# An antibody Fv against an acidic helix of a bacterial branching enzyme

A phenylalanine sat among the glutamates and aspartates of one helix in the target, a bacterial 1,4-alpha-glucan branching enzyme, or possibly one domain of it. That helix and the loop leading into it formed most of the site.

Target sequence: MATKTKHTSQTTTDHEEIRKWAEERGAKPACVRGTGAKHDVGMLRLDFPGYTGEDKLEPISWEDWFEKFDERKLALVYQEQTADGEKSNFNKLISRED

Starting Fv: VH: DVQLQESGPSLVKPSQTLSLTCSVTGDSSRVRYISWIRKFPGNRLEYMGYVFKEGHTNYNPSLKSRISITRDTSKNQYYLDLNSVTTEDTATYYCANIARAYWGQGTLVTVSA VL: DIVLTQSPATLSVTPGNSVSLSCRASQSIDKLLHWYQQKSHESPRLLIKYADRRLSGIPSRFRGRGRGTRFRLSINSVETEDFGMYFCQQAESLPYTFGGGTKLEIK

This is the structural model for those sequences.
């Protein structure tokens, strides 16, 4: 059984891979309110259904999300499934140079 | 500062391919993608699609079978190819970077027999 | 595709008076709406991103508001340089779409 690859974290910089993964989970591109500038969106987040975090999120377009993602040389660490086989929402933005 | 400039033929015959170039000058490091937008007679705007420097594209589904948006990063140039044009493709074509609010001046392309 | 309906199609105003332009979306786009101005023979000029974020260099008399399906662009004390076309654009889902425009003209 190849279940360990779906339980194992994946790292990607591919825009389509990220968008598909997020949209399959109902997540929308967002940033943290108050962390942006006039021509620059704030700190990037993915906003999942049921978000209850302390940071107030603002929706942004995928174009702005990916523009900043590439500008900051970020990568997305994510998992396809939890240990129970359900879709995982685990994700983390890291530097490509880590 | 960044400048965007569209170039290409102003007249294209039906069934041919419309090919345009967007040249990026100035601080081109600020431009990580280009979108193409066109304005038809009668002031209707249509978003055509985009390409990022890394090659990622997205196309308007209404154009998907006919459109190709590409780039040459060594030249800081981005390209629009629209196949099998008809007179309904007559429009002013713009390249833009919406994230940074840069727009080219636009180029009118007339499709006529 | 998300349809944006702008009204009125034409708005005549005497300089110094204030106006409000409407943009209505066929489904919720949250705050993912941009406003552009386009004068004759010029490219579109982005005024406001995300419903209410006015860009650098845009006069404070321009104000955007709205969320969901109903959006407005207000221009307080219209100046002669403000006449021209105004377009809204949604950025919620691809393909992005534009409204049909409102022509702001001198009364």
């Amino acid at each position: 059984m190849a279940t360990k690859t779906k339980h194992t974290s994946q790292t990607t910089t591919d825009h389509e891979e990220i968008r598909k993964w997020a949209e399959e989970r109902g997540a929308k591109p967002a940033c943290v309110r108050g962390t942006g500038a006039k021509h620059d969106v704030g700190m990037l987040r993915l906003d999942f259904p049921g978000y209850t975090g302390e940071d107030k999120l603002e929706p942004i377009s995928w174009e702005d999300w990916f523009e900043k993602f590439d500008e900051r040389k970020l990568a997305l660490v994510y998992q396809e499934q939890t240990a129970d086989g359900e879709k995982s929402n685990f994700n983390k933005l890291i530097s490509r140079e880590d | 500062d960044v400048q965007l400039q569209e170039s290409g033929p102003s007249l294209v015959k039906p069934s041919q391919t419309l090919s345009l170039t967007c040249s990026v000058t100035g601080d081109s490091s600020r431009v990580r993608y280009i979108s193409w937008i066109r304005k038809f007679p009668g002031n209707r705007l249509e978003y055509m699609g985009y390409v990022f420097k890394e090659g990622h594209t997205n196309y308007n589904p209404s154009l998907k079978s006919r459109i190709s948006i590409t780039r040459d990063t060594s030249k800081n140039q981005y390209y629009l190819d629209l196949n099998s044009v008809t007179t309904e493709d007559t429009a002013t074509y713009y390249c833009a970077n919406i994230a940074r609010a840069y727009w080219g001046q636009g180029t009118l392309v007339t499709v006529s027999a | 595709d998300i349809v944006l309906t702008q009204s009125p199609a034409t708005l005549s105003v005497t300089p110094g008076n204030s106006v409000s332009l409407s943009c209505r979306a066929s489904q919720s786009i949250d705050k993912l709406l941009h406003w552009y101005q386009q004068k004759s023979h010029e490219s579109p000029r982005l005024l406001i991103k995300y419903a209410d974020r006015r860009l650098s260099g845009i006069p404070s008399r321009f104000r955007g508001r709205g969320r969901g399906t109903r959006f407005r662009l207000s221009i307080n004390s219209v100046e002669t340089e403000d006449f021209g076309m105004y377009f809204c654009q949604q950025a919620e889902s691809l393909p992005y779409t534009f409204g049909g425009g409102t022509k702001l003209e001198i009364k």

All structures and effects on binding were computed from a model of the interface, and none was measured. Numbering runs sequentially along each chain. Binder residues are marked VH or VL, and unmarked residues belong to the target.

## The loop and the acidic helix

Round 1 introduced VH Tyr50Phe, VL Lys49Ser and VL Tyr50Phe, and predicted affinity fell sharply. VH Tyr50 had rested against Glu63, VL Lys49 had formed a salt bridge with Asp64, and VL Tyr50 had packed on Ile60 while hydrogen bonding to Ser61 and Asp64. The variant could not be placed reliably, plausibly because it had lost polar groups that oriented it.

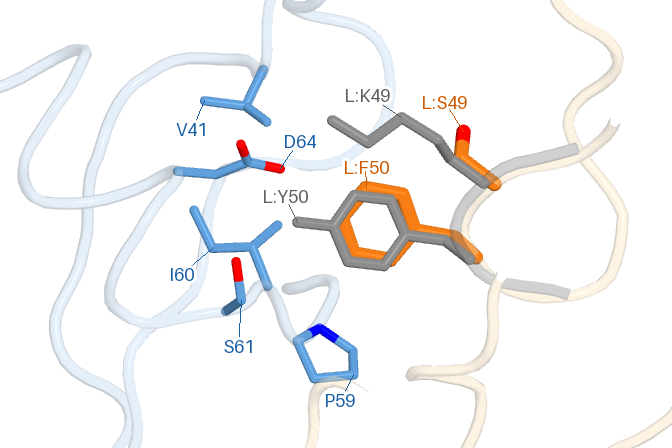
VL Tyr50Phe and VL Lys49Ser are overlaid on the earlier pose near Ile60, Ser61 and Asp64, with old side chains gray, new ones orange and target residues blue. Each close-up shows one of several predicted models, with close polar atoms joined by dashes; a bond that most other predictions lack is treated as absent in the text.

In round 2, VH Arg32Leu shifted predicted binding favorably, and the variant became the current lead. Leucine kept the packing against Glu67, Asp70 and Glu71, and VH Ala99 gained contact with Glu67. The arginine had made no salt bridge despite its acidic surroundings, so a compact nonpolar group may have lain better against the carbon stems of those side chains.

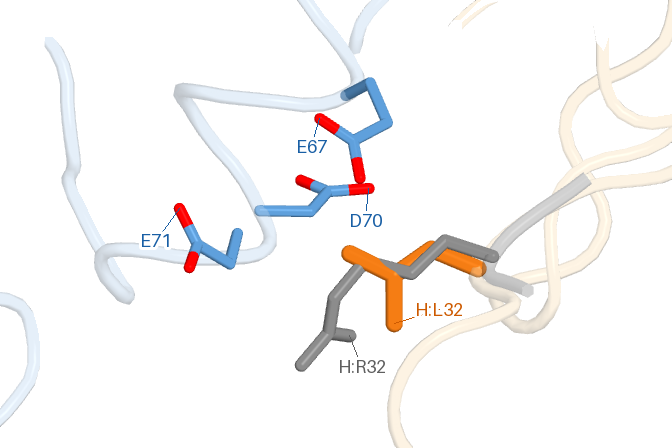
VH Arg32Leu is shown beside Glu67, Asp70 and Glu71.

With VH Leu32Ser, VH Tyr33His, VH His56Lys and VH Ala99Asn in round 3, affinity was expected to decrease. VH Ser32 traded broad packing for a hydrogen bond to Glu67, while VH His33 kept Glu63 but lost Glu67. VH Lys56 only grazed Asp14, where histidine had packed on Asp14 and His15. VH Asn99 moved from Glu67 to Glu63 and Asp64, and VH Tyr47 lost its hydrogen bond to Glu63. The new polar contact apparently did not repay these losses.

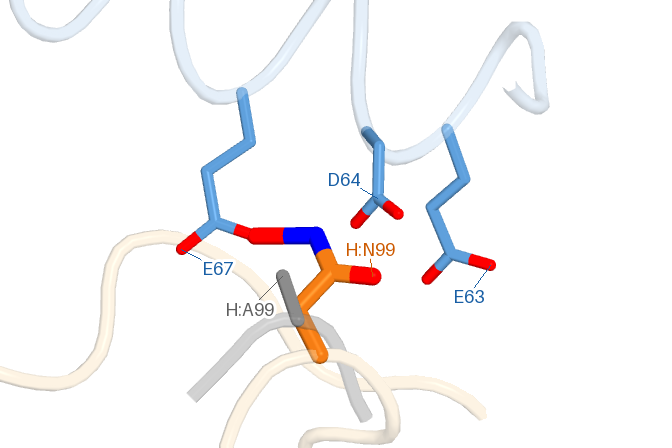
VH Ala99Asn is shown with Glu63, Asp64 and Glu67.

Round 4 brought VL Tyr50Gln, VL Arg53His and VL Ser56Gly, and modelled affinity dropped steeply. No dependable pose emerged. VL Arg53 and VL Ser56 had only brushed the loop around Lys38, which made the tyrosine the likeliest loss. Glutamine can hydrogen bond, but has no ring to lay against Ile60.

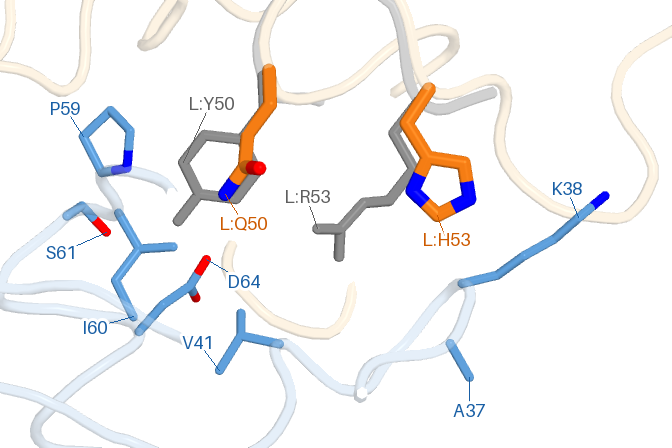
VL Tyr50Gln and VL Arg53His are overlaid on the earlier pose near Lys38, Ile60, Ser61 and Asp64.

Placed in the current lead in round 5, VH Ser35His, VH Arg100Leu, VL Asp30Val and VL Arg54Trp weakened predicted binding. VH Leu100 packed on Glu67 but could not reproduce the arginine's salt bridges to Glu67 and Glu71 or its hydrogen bond to the His39 backbone. The other substituted positions kept their contacts. A new salt bridge from VH Lys53 to Asp70 seemed insufficient compensation, particularly as VH Leu32, VH Tyr33 and VH Tyr47 also lost contacts.

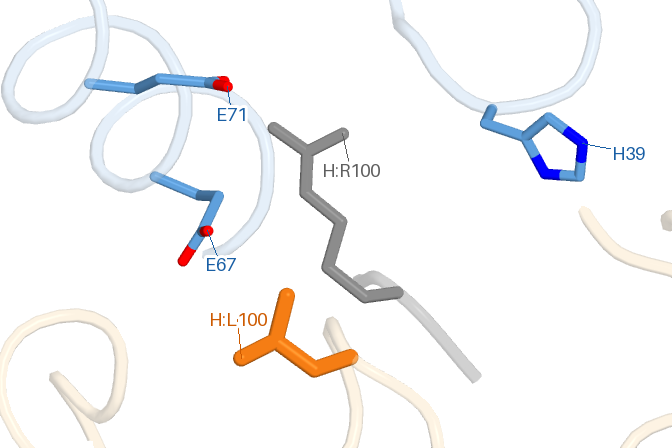
VH Arg100Leu is shown with His39, Glu67 and Glu71.

For round 6, with VH Leu32Trp, VH Tyr50Phe, VH Glu54Tyr and VL Leu32Phe, the forecast was a large loss of affinity. Removing VH Glu54 should have relieved repulsion from Asp70, and VH Tyr50 had no stable contact in this lead. However, both leucines had been well seated, VH Leu32 on the helix and VL Leu32 on Pro59, Ile60 and Ser61. Larger rings may have crowded them out, though there was no trustworthy pose to check.

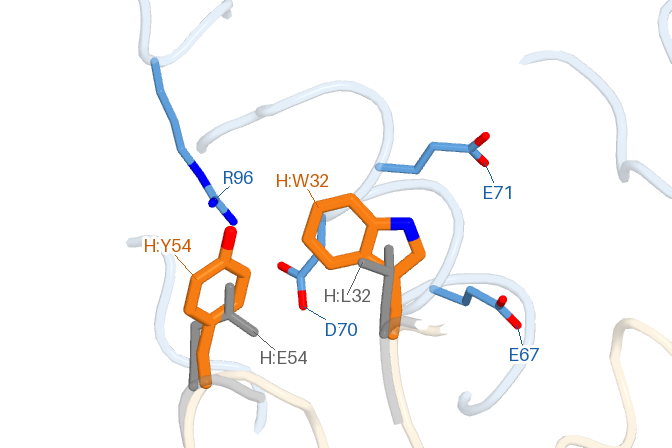
VH Leu32Trp and VH Glu54Tyr are shown near Glu67, Asp70, Glu71 and Arg96.

## The rim at Arg19 and Pro59, and the Glu63 face

Round 7 combined VH Asn58Arg, VL Lys31Ile and VL Glu92Asp, and predicted affinity rose, giving a new lead. VL Ile31 packed on Pro59, a natural nonpolar partner that lysine had not engaged. VH Arg58 lay against Arg19 despite their like charges, and VL Ser56 gained a backbone hydrogen bond to His39. Against that, VL Asp92 gave up the salt bridge to Lys28, VH Tyr33 and VH Ser35 lost Glu63, and VH Arg100 lost its bond to His39. Added packing may have prevailed, but the contacts did not fully explain the gain.

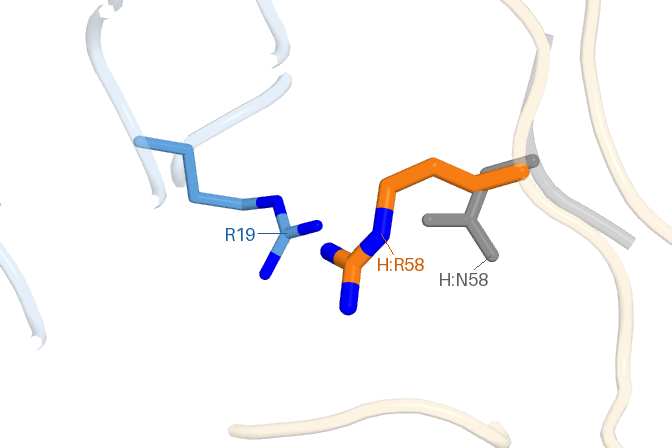
VH Asn58Arg is shown beside Arg19.

In round 8, VH Leu32Val, VH Ser35Gly, VH Tyr50His and VL Ser56Glu strongly disfavored binding in the model. The shorter VH Val32 reached only Glu67, with which VH Ala99 lost contact. VH His50 still met Glu63, and VH Gly35 touched nothing consistently. VL Glu56 exchanged His39 for a salt bridge with Lys38, and VH Arg58 formed another with Glu63. These ion pairs apparently could not replace the lost packing.

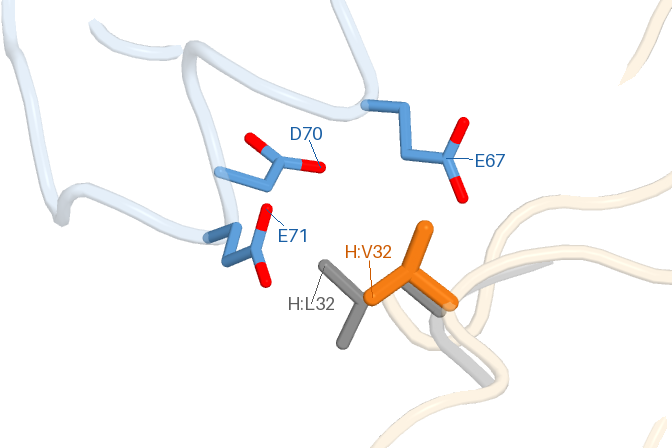
VH Leu32Val is shown with Glu67, Asp70 and Glu71.

Given VH Tyr50Glu, VL Leu32Val and VL Ser56Lys in round 9, affinity was expected to fall a long way. The model found no convincing arrangement. A carboxylate had replaced a ring lying against Glu63, which invited repulsion. The leucine on Pro59 and Ile60 had also been shortened, and the serine at His39 had become a long cation.

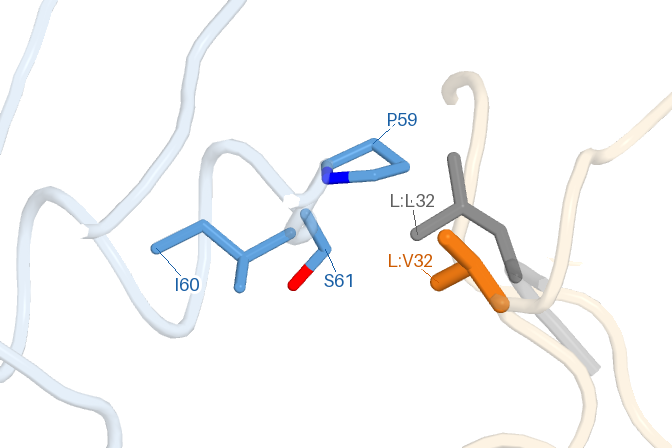
VL Leu32Val is overlaid on the earlier pose beside Pro59, Ile60 and Ser61.

## Around Phe66 and Ser61

Round 10 made the substitutions VH Phe52Asn, VL Lys49Asn and VL Arg53His, and computed affinity declined steeply. VH Phe52 had packed against His15, Phe66 and Glu67, whereas asparagine scarcely reached His15. Both VL substitutions removed salt bridges, to Asp64 and Glu58 respectively. VL His53 found Lys38 and VH Tyr33 shifted onto Glu63 and Phe66, seemingly too little to make up the difference.

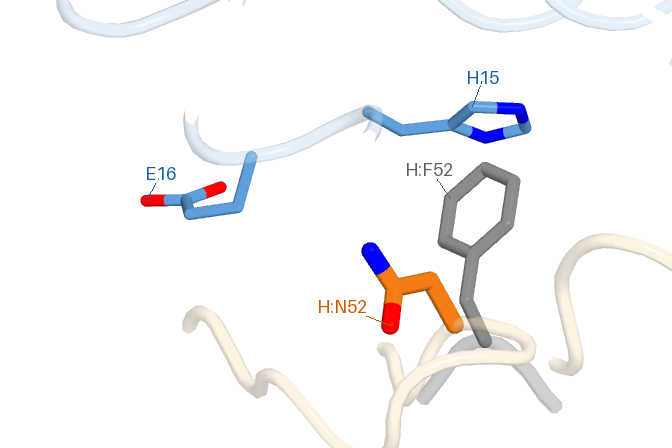
VH Phe52Asn is shown near His15 and Glu16, with the old binder laid onto the new pose.

VL Tyr50Val, placed alone in the current lead in round 11, greatly weakened predicted binding. No reliable pose remained, and this time the cause was a single residue. Tyrosine had packed on Ile60 and Asp64 while hydrogen bonding to Asp64 and to Ser61, including its backbone. Valine offered neither the reach nor the hydroxyl.

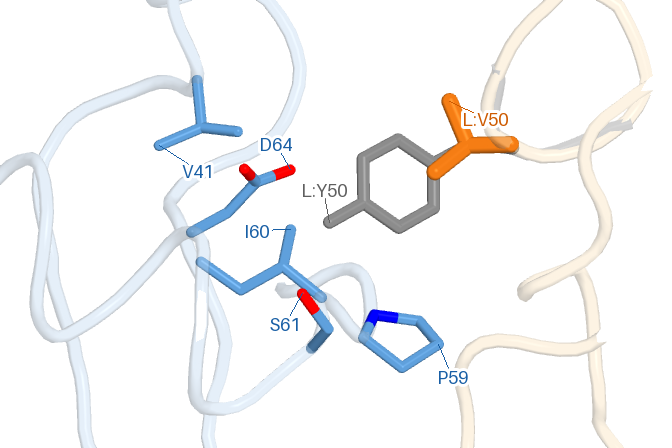
VL Tyr50Val is overlaid on the earlier pose near Pro59, Ile60, Ser61 and Asp64.

With VH Arg30Glu, VH Tyr33Asp and VH Phe52Asn in round 12, a large decrease in affinity was predicted. The complex could not be modelled with confidence. All three original residues had bordered Glu67, VH Arg30 only marginally. Stripping away two rings and adding two carboxylates probably cost both packing and charge complementarity.

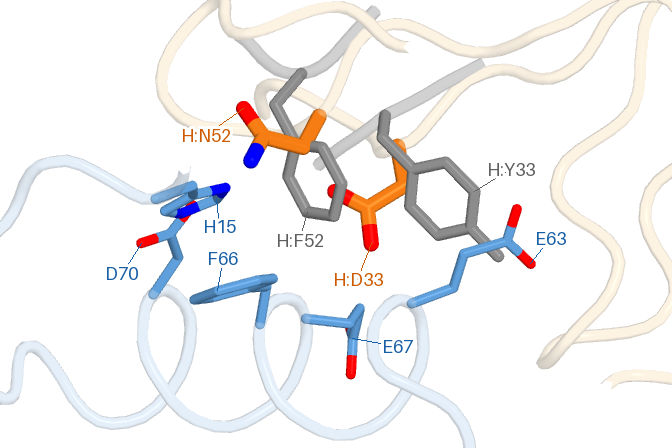
VH Phe52Asn and VH Tyr33Asp are overlaid on the earlier pose near His15, Glu63, Phe66 and Glu67.

Round 13 introduced VH Ser35Pro, VH Phe52Tyr and VH Arg100Lys, and modelled affinity fell markedly. VH Tyr52 kept His15 but lost Phe66 and Glu67. VH Lys100 failed to hold the salt bridge to Glu67, suggesting that arginine's shape mattered as well as its charge. VH Pro35 made no steady contact, like the serine before it, but might have distorted its strand.

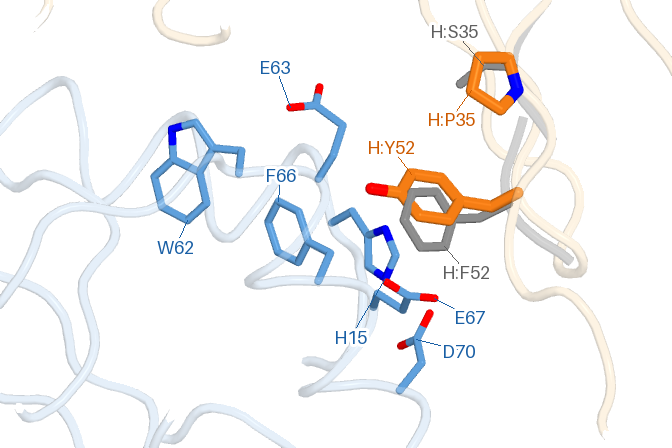
VH Phe52Tyr and VH Ser35Pro are shown near His15, Trp62, Glu63 and Phe66.

In round 14, VH Tyr33Asp, VH Phe52Leu, VL Leu32Asn and VL Arg53Lys shifted predicted binding sharply downward. The substitutions put an acid beside Glu67, removed the ring against Phe66, made the partner of Pro59 and Ile60 polar, and shortened the cation paired with Glu58. With no credible pose, their effects could not be separated.

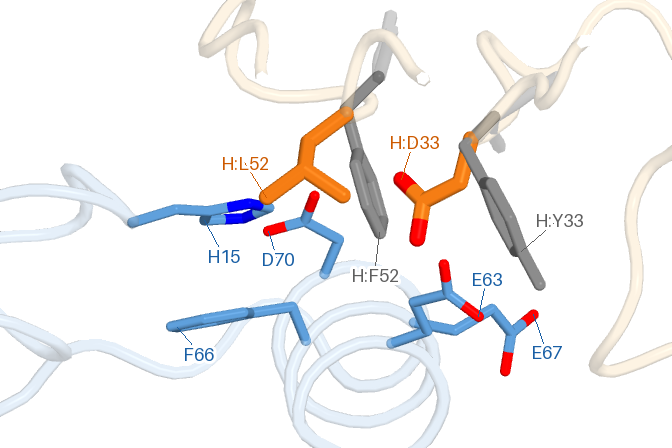
VH Phe52Leu and VH Tyr33Asp are overlaid on the earlier pose near His15, Glu63, Phe66 and Glu67.

With VH Arg30Ile, VH His56Ser, VH Ala99Ser and VL Ala91Pro in round 15, affinity was expected to increase, and the variant took over as the current lead. VH Ser99 added a hydrogen bond to Asp64 while staying against Glu67, and VL Pro91 packed on Ser61, which alanine had only skimmed. VH Ile30 remained peripheral, VH Ser56 kept His15, and VH Tyr33 and VH Phe52 gained contact with Glu63. Small additions that preserved existing packing plausibly shared the credit.

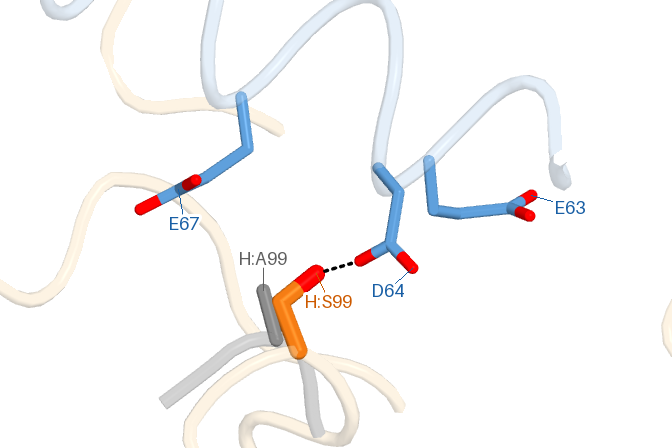
VH Ala99Ser is shown with Glu63, Asp64 and Glu67.

Round 16 brought VL Ile31Ala, VL Tyr50Ala and VL Ser56His, and predicted affinity dropped heavily. Both alanines merely grazed Pro59, the tyrosine's hydrogen bonds were gone, and VL His56 lay on Lys38 instead of His39. The pose shifted, with VL Arg53 losing Glu58 and VH Ser99 losing Glu67, consistent with the removal of an anchor.

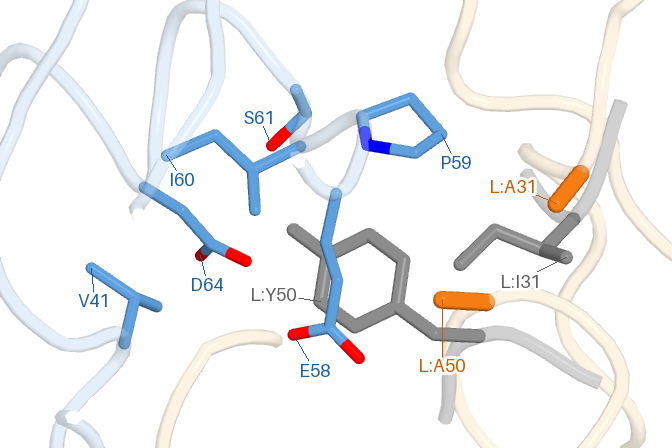
VL Tyr50Ala and VL Ile31Ala are shown near Pro59, Ile60, Ser61 and Asp64.

## The whole interface

The round 15 design was the best overall, with a confidently modelled interface and far stronger predicted binding than the start. It carried VH Arg30Ile, VH Arg32Leu, VH His56Ser, VH Asn58Arg, VH Ala99Ser, VL Lys31Ile, VL Ala91Pro and VL Glu92Asp.

Final Fv: VH: DVQLQESGPSLVKPSQTLSLTCSVTGDSSIVLYISWIRKFPGNRLEYMGYVFKEGSTRYNPSLKSRISITRDTSKNQYYLDLNSVTTEDTATYYCANISRAYWGQGTLVTVSA VL: DIVLTQSPATLSVTPGNSVSLSCRASQSIDILLHWYQQKSHESPRLLIKYADRRLSGIPSRFRGRGRGTRFRLSINSVETEDFGMYFCQQPDSLPYTFGGGTKLEIK

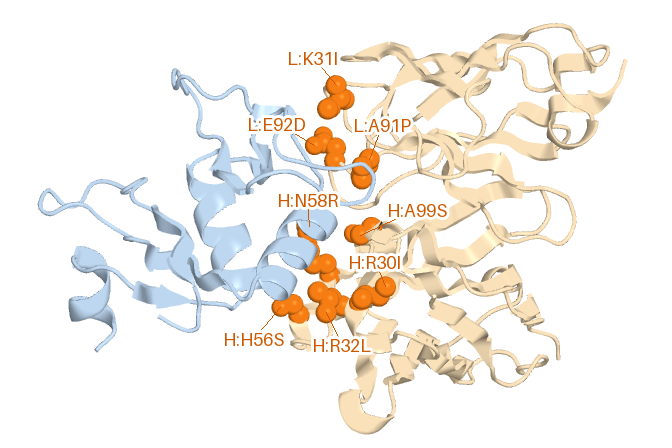
The final complex is shown with the target pale blue, the binder pale orange and the side chains that differ from the start as orange spheres.

The predictions most clearly favored tyrosine at VL 50, joining Ile60, Ser61 and Asp64, and leucine over arginine at VH 32, against Glu67, Asp70 and Glu71. Only these preferences were isolated by single substitutions.

The combined variants pointed to phenylalanine at VH 52 for His15 and Phe66, tyrosines at VH 33 and VH 50 along the helix, and aliphatic side chains at VL 31 and VL 32 over Pro59. Positive charge appeared useful where it formed a defined pair: VH Arg100 with Glu67 and Glu71, VL Lys49 with Asp64, and VL Arg53 with Glu58. A small hydroxyl at VH 99 seemed to suit Asp64.

The predictions argued against replacing those aromatic residues, resizing the leucine at position 32 of either chain, bringing new carboxylates up to the acidic helix, or trading close packing for peripheral salt bridges.